The target was a DUF982 domain-containing protein from Rhizobiaceae.

Target sequence: MAPLFFDRAAYVRRTSSIEEIACLEEVFDFLDEWPEERRDLAYDTLHAACRKAANGSFPLEAIRRNFELFAKRAGLLVEIESVPRFGPRDRNRTVGN

Starting nanobody, numbered sequentially along its chain: EVQLVESGGGVVQPGGSLRLSCAASGFTVSRFTMYWYRQAAGIERELIASIYRGNFTFYVDSVKGRFTISRDNSENTMYLQMNSLRAEDTGLYYCAAFLSGYSVSSPRGLYWGQGTLVTVSS

Predicted complex (target, then binder):
């Protein structure tokens, strides 16, 4: 089924906002925008796993966890463990004001 | 504003070919994941092909090797080339796009075209 949504979203920091990454398609979008000079082994490994998940040969929730590790290593992960299930403003995209 | 319009459906003999088009407006086709679905009478709409950013593609087994998904940024259009058509390929064909929320001003979500009918007979 597409889009391939996770059981819970990952959240990443942008310059002036926090963005919700909730499905495999949004991980592909994030990776496509990743700077080419920073595309190392961790990038290649995650991208290959995403392609396998798209074919149904890799667990979708493992993609969310692996993406979170990738984002954490890059200093971009926002840890909102209990909030996305309680409030719409924490689950929606927000533009920092 | 976001709009997907399929065309190219028609009546074709078994073994024949058709090319479907999905003209997009309100977004750039190469920026987002896009899909082809089909729906035969009495059956749920089924995904048959996907194209992701970077032009990575996926096909279900029943169409693999016969159908090719592609897109053309200069025409802002996605295509489905259908070869070696069979009676079981008959159905209503839809294109769809998933607009991720951080890259566009349009609401995040899955957007559908109206469908184009493909009939493989006689």
């Amino acid at each position: 089924m597409a889009p391939l949504f996770f059981d819970r979203a990952a959240y990443v920091r942008r310059t002036s906002s926090i963005e919700e990454i909730a499905c495999l398609e949004e991980v592909f979008d994030f990776l496509d925008e990743w700077p080419e000079e920073r595309r190392d082994l961790a990038y290649d490994t995650l991208h290959a796993a995403c392609r396998k998940a798209a074919n149904g040969s890799f667990p979708l929730e493992a993609i969310r966890r692996n993406f979170e590790l990738f984002a954490k290593r890059a200093g971009l992960l926002v840890e909102i463990e209990s909030v996305p299930r309680f409030g719409p403003r924490d689950r929606n995209r927000t533009v920092g004001n | 504003e976001v709009q997907l319009v399929e065309s190219g459906g028609g009546v074709v003999q078994p073994g024949g070919s058709l090319r479907l088009s999905c003209a997009a407006s309100g977004f750039t086709v190469s920026r987002f994941t896009m899909y082809w679905y089909r729906q035969a009478a009495g059956i749920e709409r089924e995904l048959i092909a996907s194209i992701y950013r970077g032009n990575f593609t996926f096909y279900v087994d029943s169409v693999k090797g016969r159908f090719t998904i592609s897109r053309d940024n200069s025409e802002n259009t996605m295509y489905l080339q259908m070869n070696s058509l069979r009676a079981e390929d008959t159905g209503l064909y839809y294109c769809a796009a998933f607009l991720s929320g951080y890259s566009v001003s349009s609401p995040r979500g899955l957007y559908w075209g109206q469908g184009t009918l493909v009939t493989v007979s006689s």

All structures and binding effects described here were predicted by computation, and none was measured.

## Mutant 1: position 100

In the starting nanobody, the first lead, Ser100 of CDR3 lay against target Glu26 and hydrogen-bonded to Asp29. The Ser100 to Trp mutant was predicted to be a far weaker binder. It had no reliable bound structure, suggesting that an indole was too large for the space serine occupied.

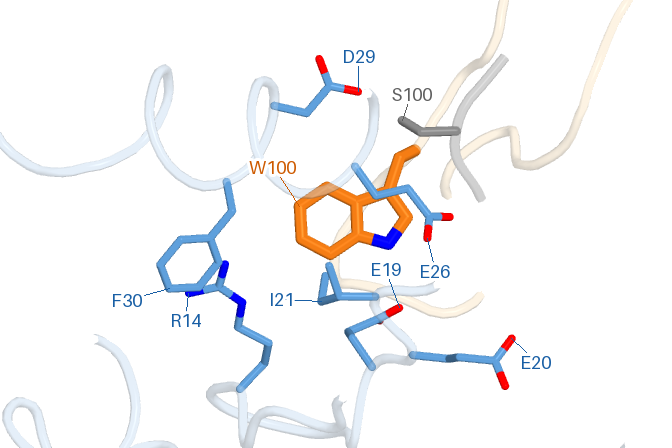
Ser100 to Trp, with the old side chain in gray, the new one in orange and target residues, including Glu26 and Asp29, in blue. These views use one predicted model apiece and draw its polar contacts as dashes; the text follows the consensus of the predictions, so the two can differ.

## Mutant 2: positions 56, 100 and 108

This mutant combined Phe56 to Gln, Ser100 to Asp and Arg108 to His. Phe56 had touched target Phe28 and Arg51, Ser100 had met Glu26 and Asp29, and Arg108 had formed salt bridges with Glu20 and Glu26. As a result of the mutations, predicted affinity fell steeply. No dependable complex emerged. Adding an acid while removing a cation probably suited this acidic surface poorly.

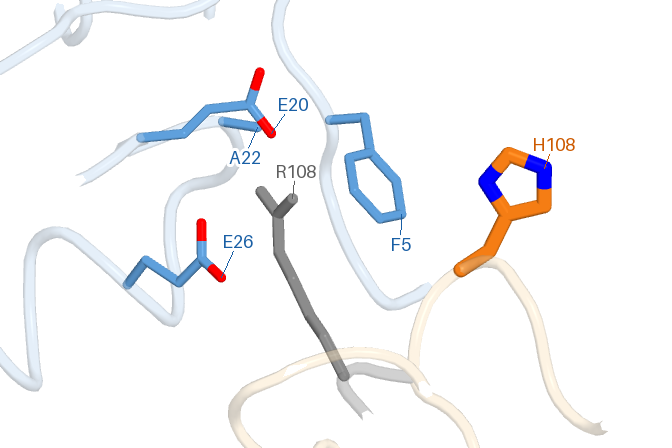
Arg108 to His, overlaid on the earlier pose near target Glu20 and Glu26.

## Mutant 3: position 35

Tyr35 to Thr altered a CDR1 residue that rested on target Ala2 and hydrogen-bonded to Glu25. The mutant was expected to bind much less tightly than the current lead. Its placement was uncertain. Threonine retained a hydroxyl, but presumably on too short a side chain to reach the carboxylate.

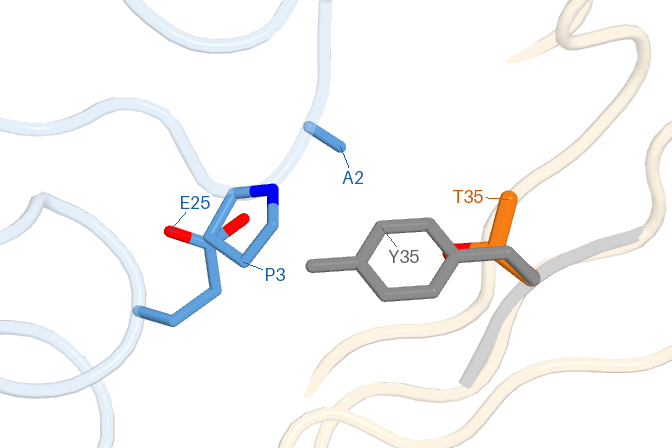
Tyr35 to Thr, overlaid on the earlier pose near target Ala2, Pro3 and Glu25.

## Mutant 4: positions 31, 58 and 108

Arg31 to His, Phe58 to Trp and Arg108 to Asn came together. Arg31 had paired with target Glu33, Phe58 had touched Asn55, and Arg108 had paired with Glu20 and Glu26. With these mutations in place, the modelled nanobody plausibly bound far worse. It found no convincing orientation, perhaps because two cations facing target acids were gone, although the larger ring could also have contributed.

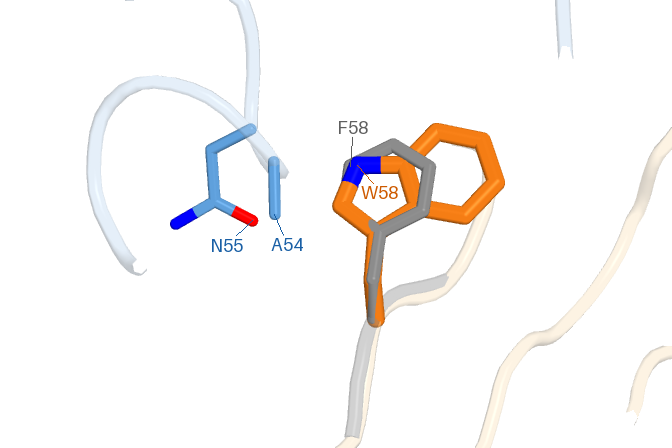
Phe58 to Trp, overlaid on the earlier pose near target Ala54 and Asn55.

## Mutant 5: position 52

Tyr52 in CDR2 lay across target Glu25, Phe28 and Ala54. The Tyr52 to Leu mutant was computed to be a much weaker binder than the current lead. Its contacts could not be assigned reliably. A branched aliphatic group was probably a poor substitute for a broad ring spanning these helical residues.

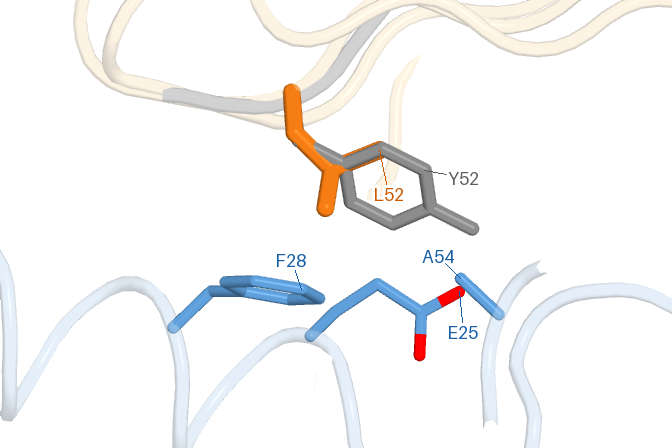
Tyr52 to Leu, overlaid on the earlier pose near target Glu25, Phe28 and Ala54.

## Mutant 6: positions 33, 58 and 100

Thr33 to Arg, Phe58 to Arg and Ser100 to Ala replaced residues that touched, respectively, target Glu25, Asn55, and both Glu26 and Asp29. Predicted affinity dropped sharply as a result, and no trustworthy complex was obtained. Added positive charge was evidently not sufficient, even near acids. Crowding at position 33 or loss of the serine hydroxyl may have outweighed any attraction.

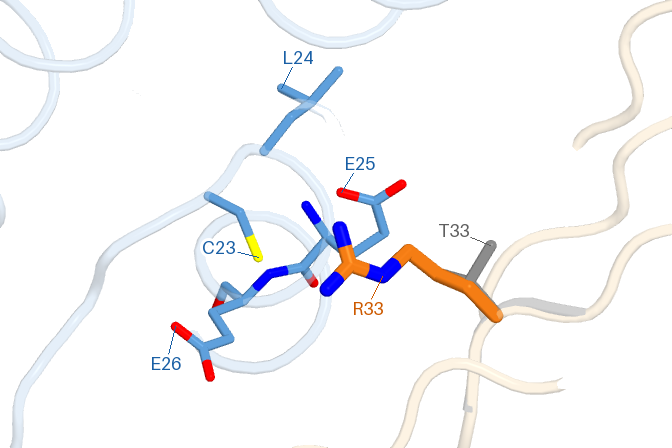
Thr33 to Arg, overlaid on the earlier pose near target Glu25 and Glu26.

## Mutant 7: position 109

Gly109 to Tyr changed a CDR3 residue that had no persistent contact with the target. The mutant was expected to bind far more tightly, and it became the current lead.

Tyr109 made no persistent contact either, but other binder residues adjusted. Arg108 gained packing against target Phe5, and Ser100 switched its hydrogen bond from target Asp29 to Glu26. Arg53 gained packing against target Glu33 while losing its salt bridge to Asp29, and Arg31 lost its bridge to target Glu33. Direct contacts did not explain the gain. Replacing a flexible glycine may have steadied the loop in a favorable shape.

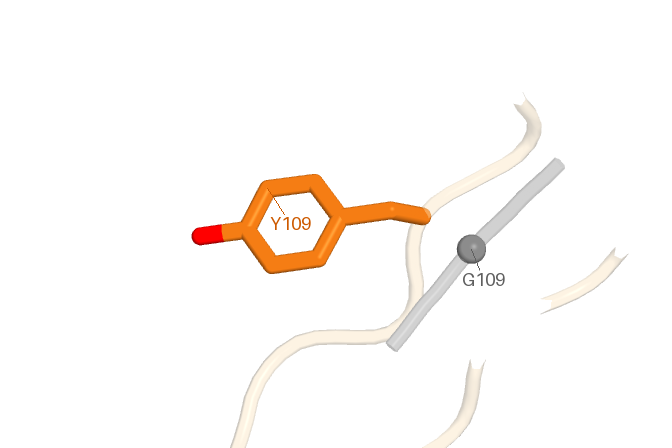
Gly109 to Tyr, with no target residue near enough to be drawn.

## Mutant 8: positions 33, 102 and 104

Thr33 to Ser, Tyr102 to Phe and Val104 to Leu were made together. Thr33 had touched target Glu25, Tyr102 had touched Glu19, and Val104 had grazed Tyr11 and Glu20. With all three in place, the nanobody plausibly bound far worse, according to the prediction.

Ser33 still met target Glu25, Phe102 met Glu19 and Asp29, and Leu104 rested on Tyr11. However, the binder shifted, and its Tyr35 lost packing against target Ala2. Conservative substitutions thus seemed able, in combination, to disturb the wider fit.

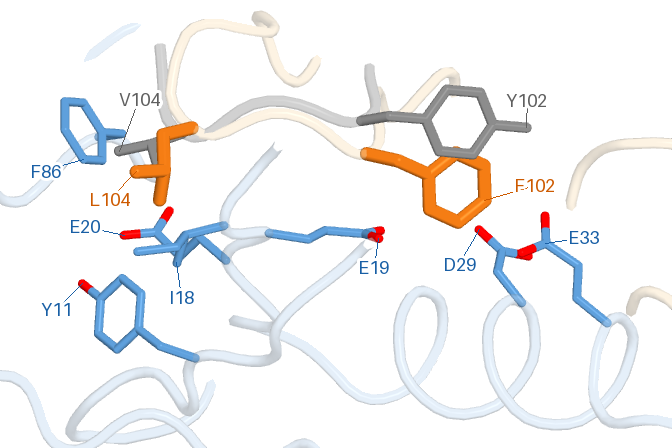
Tyr102 to Phe and Val104 to Leu, with target residues including Tyr11, Glu19 and Asp29.

## Mutant 9: position 100

Ser100 in the current lead touched target Glu26 and hydrogen-bonded to it. The Ser100 to Ile mutant was predicted to be a far weaker binder, with no well-defined docking. Isoleucine probably pressed a branched, nonpolar group against a carboxylate that needed a hydrogen-bond donor.

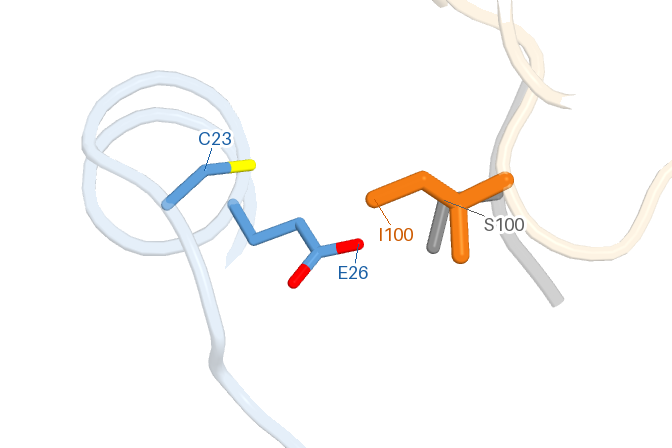
Ser100 to Ile, overlaid on the earlier pose near target Cys23 and Glu26.

## Mutant 10: positions 52, 53 and 107

This mutant carried Tyr52 to Leu, Arg53 to Gln and Pro107 to Asn. Tyr52 had covered target Glu25, Phe28 and Ala54, while Arg53 had touched Asp29 and formed salt bridges with Asp32 and Glu33. Pro107 had no lasting partner. The mutations greatly decreased computed affinity and left the bound structure unresolved. Leu52 had already been damaging alone, and neutralizing Arg53 may have added to the cost.

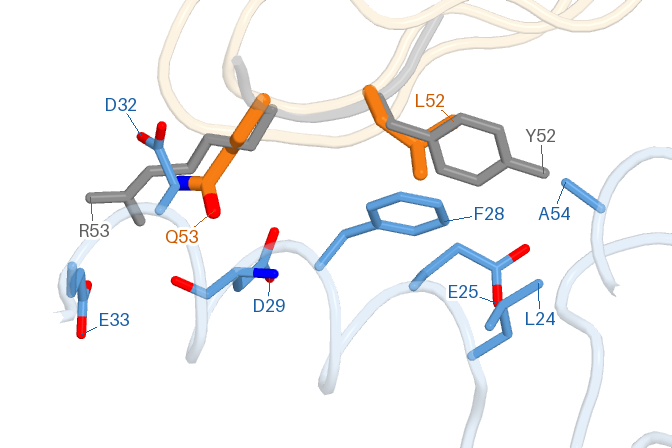
Tyr52 to Leu and Arg53 to Gln, overlaid on the earlier pose near target Phe28, Asp32 and Glu33.

## Mutant 11: positions 35, 58 and 98

Tyr35 to Phe, Phe58 to Trp and Phe98 to Tyr each exchanged one aromatic for another. Tyr35 had contacted target Ala2 and Glu25, Phe58 had met Ala54 and Asn55, and Phe98 had nestled among Pro3, Phe5, Cys23, Glu25 and Glu26. The mutant was expected to bind much less tightly than the current lead. Its geometry was unreliable. Possible causes included the missing hydroxyl at position 35, extra bulk at 58 and a new hydroxyl in the close surroundings of 98.

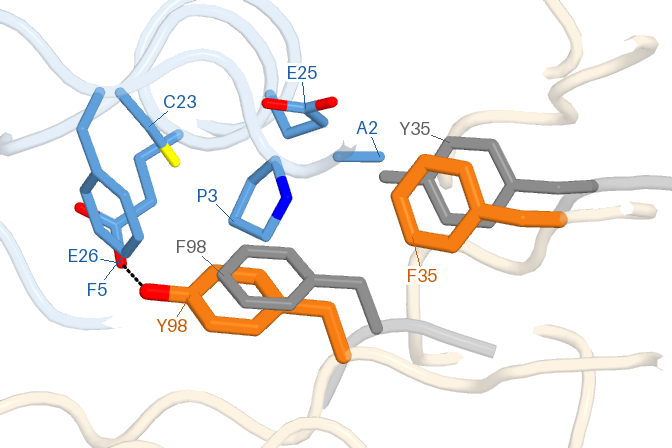
Phe98 to Tyr and Tyr35 to Phe, with target residues including Pro3, Phe5 and Glu25.

## Mutant 12: position 35

Tyr35 to Ala removed the side chain that touched target Ala2 and hydrogen-bonded to Glu25. With alanine in place, the modelled nanobody plausibly bound far worse. No credible complex formed. As with threonine, a short side chain apparently could not supply tyrosine's reach and packing.

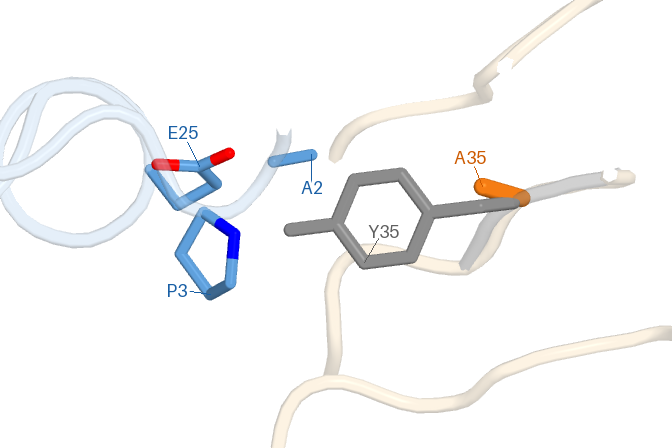
Tyr35 to Ala, overlaid on the earlier pose near target Ala2, Pro3 and Glu25.

## Mutant 13: position 100

Ser100 to Phe replaced a hydrogen-bond partner of target Glu26. This mutant was computed to be a much weaker binder than the current lead, and it could not be placed with confidence. Together with tryptophan and isoleucine, it suggested that hydrophobic bulk was unwelcome beside this acid.

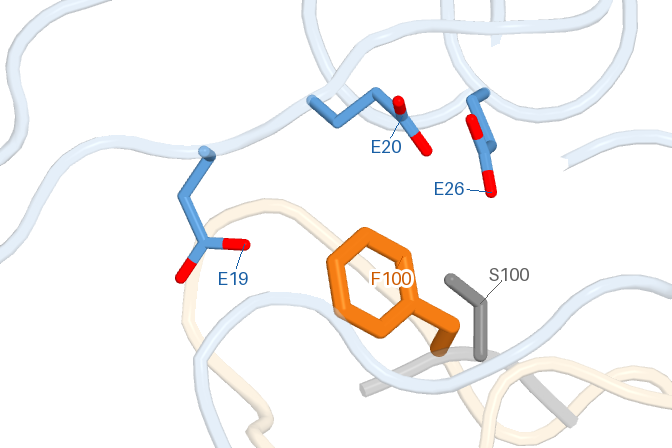
Ser100 to Phe, with target Glu19, Glu20 and Glu26.

## Mutant 14: position 33

Thr33 in CDR1 rested against target Glu25. As a result of Thr33 to Glu, predicted affinity decreased greatly. No reliable arrangement was found, and the likely reason was repulsion between carboxylates, perhaps compounded by the longer side chain.

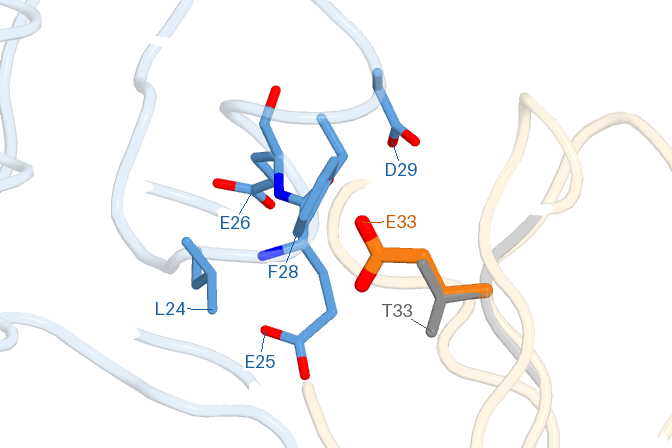
Thr33 to Glu, overlaid on the earlier pose near target Glu25, Glu26 and Asp29.

## Mutant 15: position 58

Phe58 to Val changed the CDR2 residue lying against target Ala54 and Asn55. The mutant was expected to bind more tightly and became the current lead. Valine kept both contacts, so the ring appeared dispensable. The unchanged partners did not explain the gain, although a compact side chain may have fitted more easily.

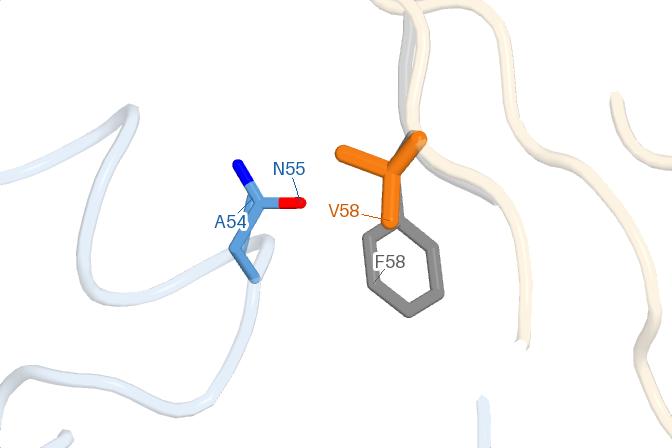
Phe58 to Val, with target Ala54 and Asn55.

## Mutant 16: positions 56, 100 and 102

Phe56 to Ile, Ser100 to Asn and Tyr102 to Arg were combined. Phe56 had touched target Phe28 and Arg51, and Ser100 had bonded to Glu26. In this lead, Tyr102 lay against target Glu19, Ile21, Glu26 and Asp29, with a main-chain hydrogen bond to Glu20. With the mutations in place, the modelled nanobody plausibly bound better, and it became the current lead.

Ile56 kept both partners and added target His47, while Asn100 preserved the hydrogen bond to target Glu26. Arg102 retained the main-chain bond and formed salt bridges with target Glu19 and Glu33, despite approaching the target's like-charged Arg14. Binder Ser105 also gained a backbone hydrogen bond to target Glu20. Better charge pairing was a reasonable explanation, but no mutation was tested alone.

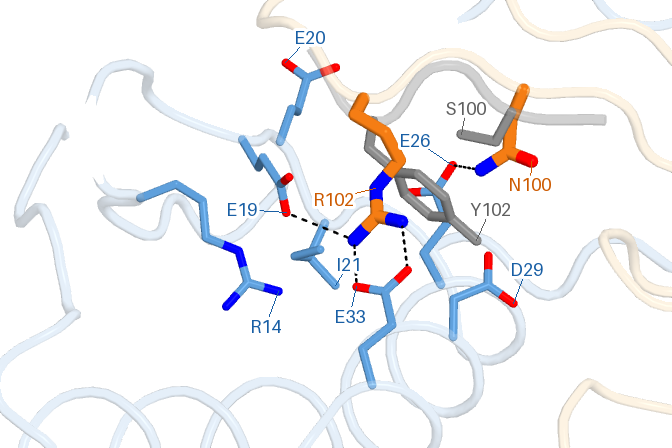
Tyr102 to Arg and Ser100 to Asn, with target residues including Arg14, Glu19, Glu26 and Glu33.

## Mutant 17: positions 52, 101 and 110

This mutant carried Tyr52 to Met, Gly101 to Arg and Leu110 to Glu. Tyr52 had covered target Glu25, Phe28 and Ala54, Gly101 had brushed Glu26, and Leu110 had shared main-chain hydrogen bonds with Arg93 and Val95. Predicted affinity fell sharply as a result, leaving no dependable structure. Loss of the ring at position 52 was again a suspect, though either CDR3 mutation could have distorted the loop.

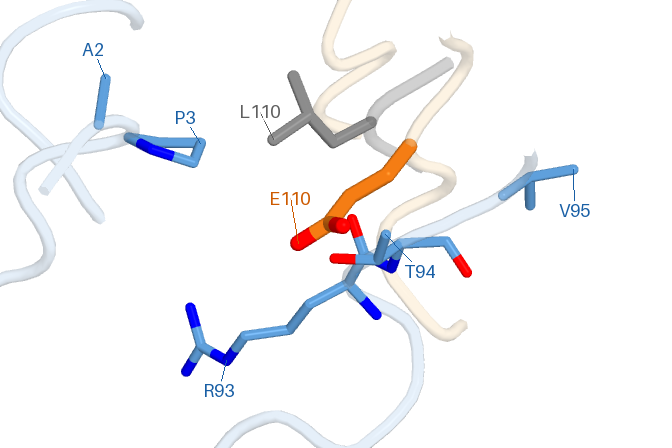
Leu110 to Glu, overlaid on the earlier pose near target Pro3, Arg93 and Val95.

## Mutant 18: position 59

Tyr59 to Asn altered a CDR2 residue in glancing contact with target Asn55. The mutant was expected to bind about as well as the current lead, which was retained. Asn59 made the same marginal contact, suggesting that this side chain contributed little.

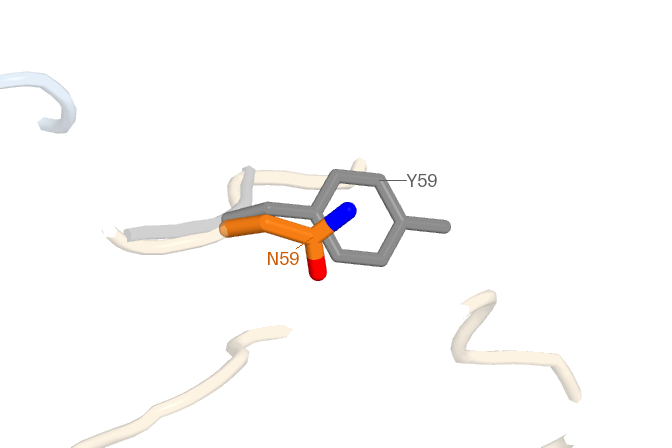
Tyr59 to Asn, with no target residue near enough to be drawn.

## The final lead and what the predictions favored

Mutant 16 was the best design overall, with a confidently modelled interface and far stronger predicted binding than the start. It carried Phe56 to Ile, Phe58 to Val, Ser100 to Asn, Tyr102 to Arg and Gly109 to Tyr.

Final sequence: EVQLVESGGGVVQPGGSLRLSCAASGFTVSRFTMYWYRQAAGIERELIASIYRGNITVYVDSVKGRFTISRDNSENTMYLQMNSLRAEDTGLYYCAAFLNGRSVSSPRYLYWGQGTLVTVSS

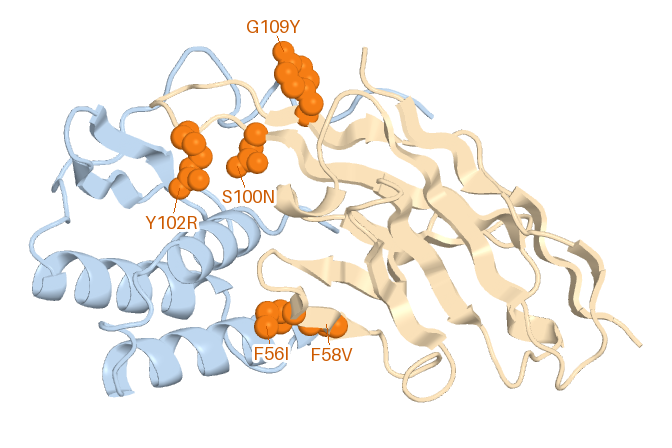
The final complex, with the target in pale blue, the binder in pale orange and side chains differing from the start as orange spheres.

The predictions favored aromatic packing around target Glu25, supplied by binder Tyr35, Tyr52 and Phe98, with single mutations supporting the importance of both tyrosines. They also favored well-placed arginines facing the target's acids: Arg53 with Asp32 and Glu33, Arg102 with Glu19 and Glu33, and Arg108 with Glu20 and Glu26.

Binder position 100 suited a small, neutral hydrogen-bond donor, serine or asparagine, while branched aliphatic residues served at 56 and 58. Tyrosine was strongly preferred to glycine at 109, probably through loop shape. Beside it, binder Leu110 and Trp112 held the target's C-terminal tail through main-chain hydrogen bonds.

The changes to avoid, by these predictions, were hydrophobic bulk at 100, glutamate at 33, short side chains at 35 and loss of the ring at 52. Removing Arg53 or Arg108 also looked unfavorable, although that evidence came only from combined mutations.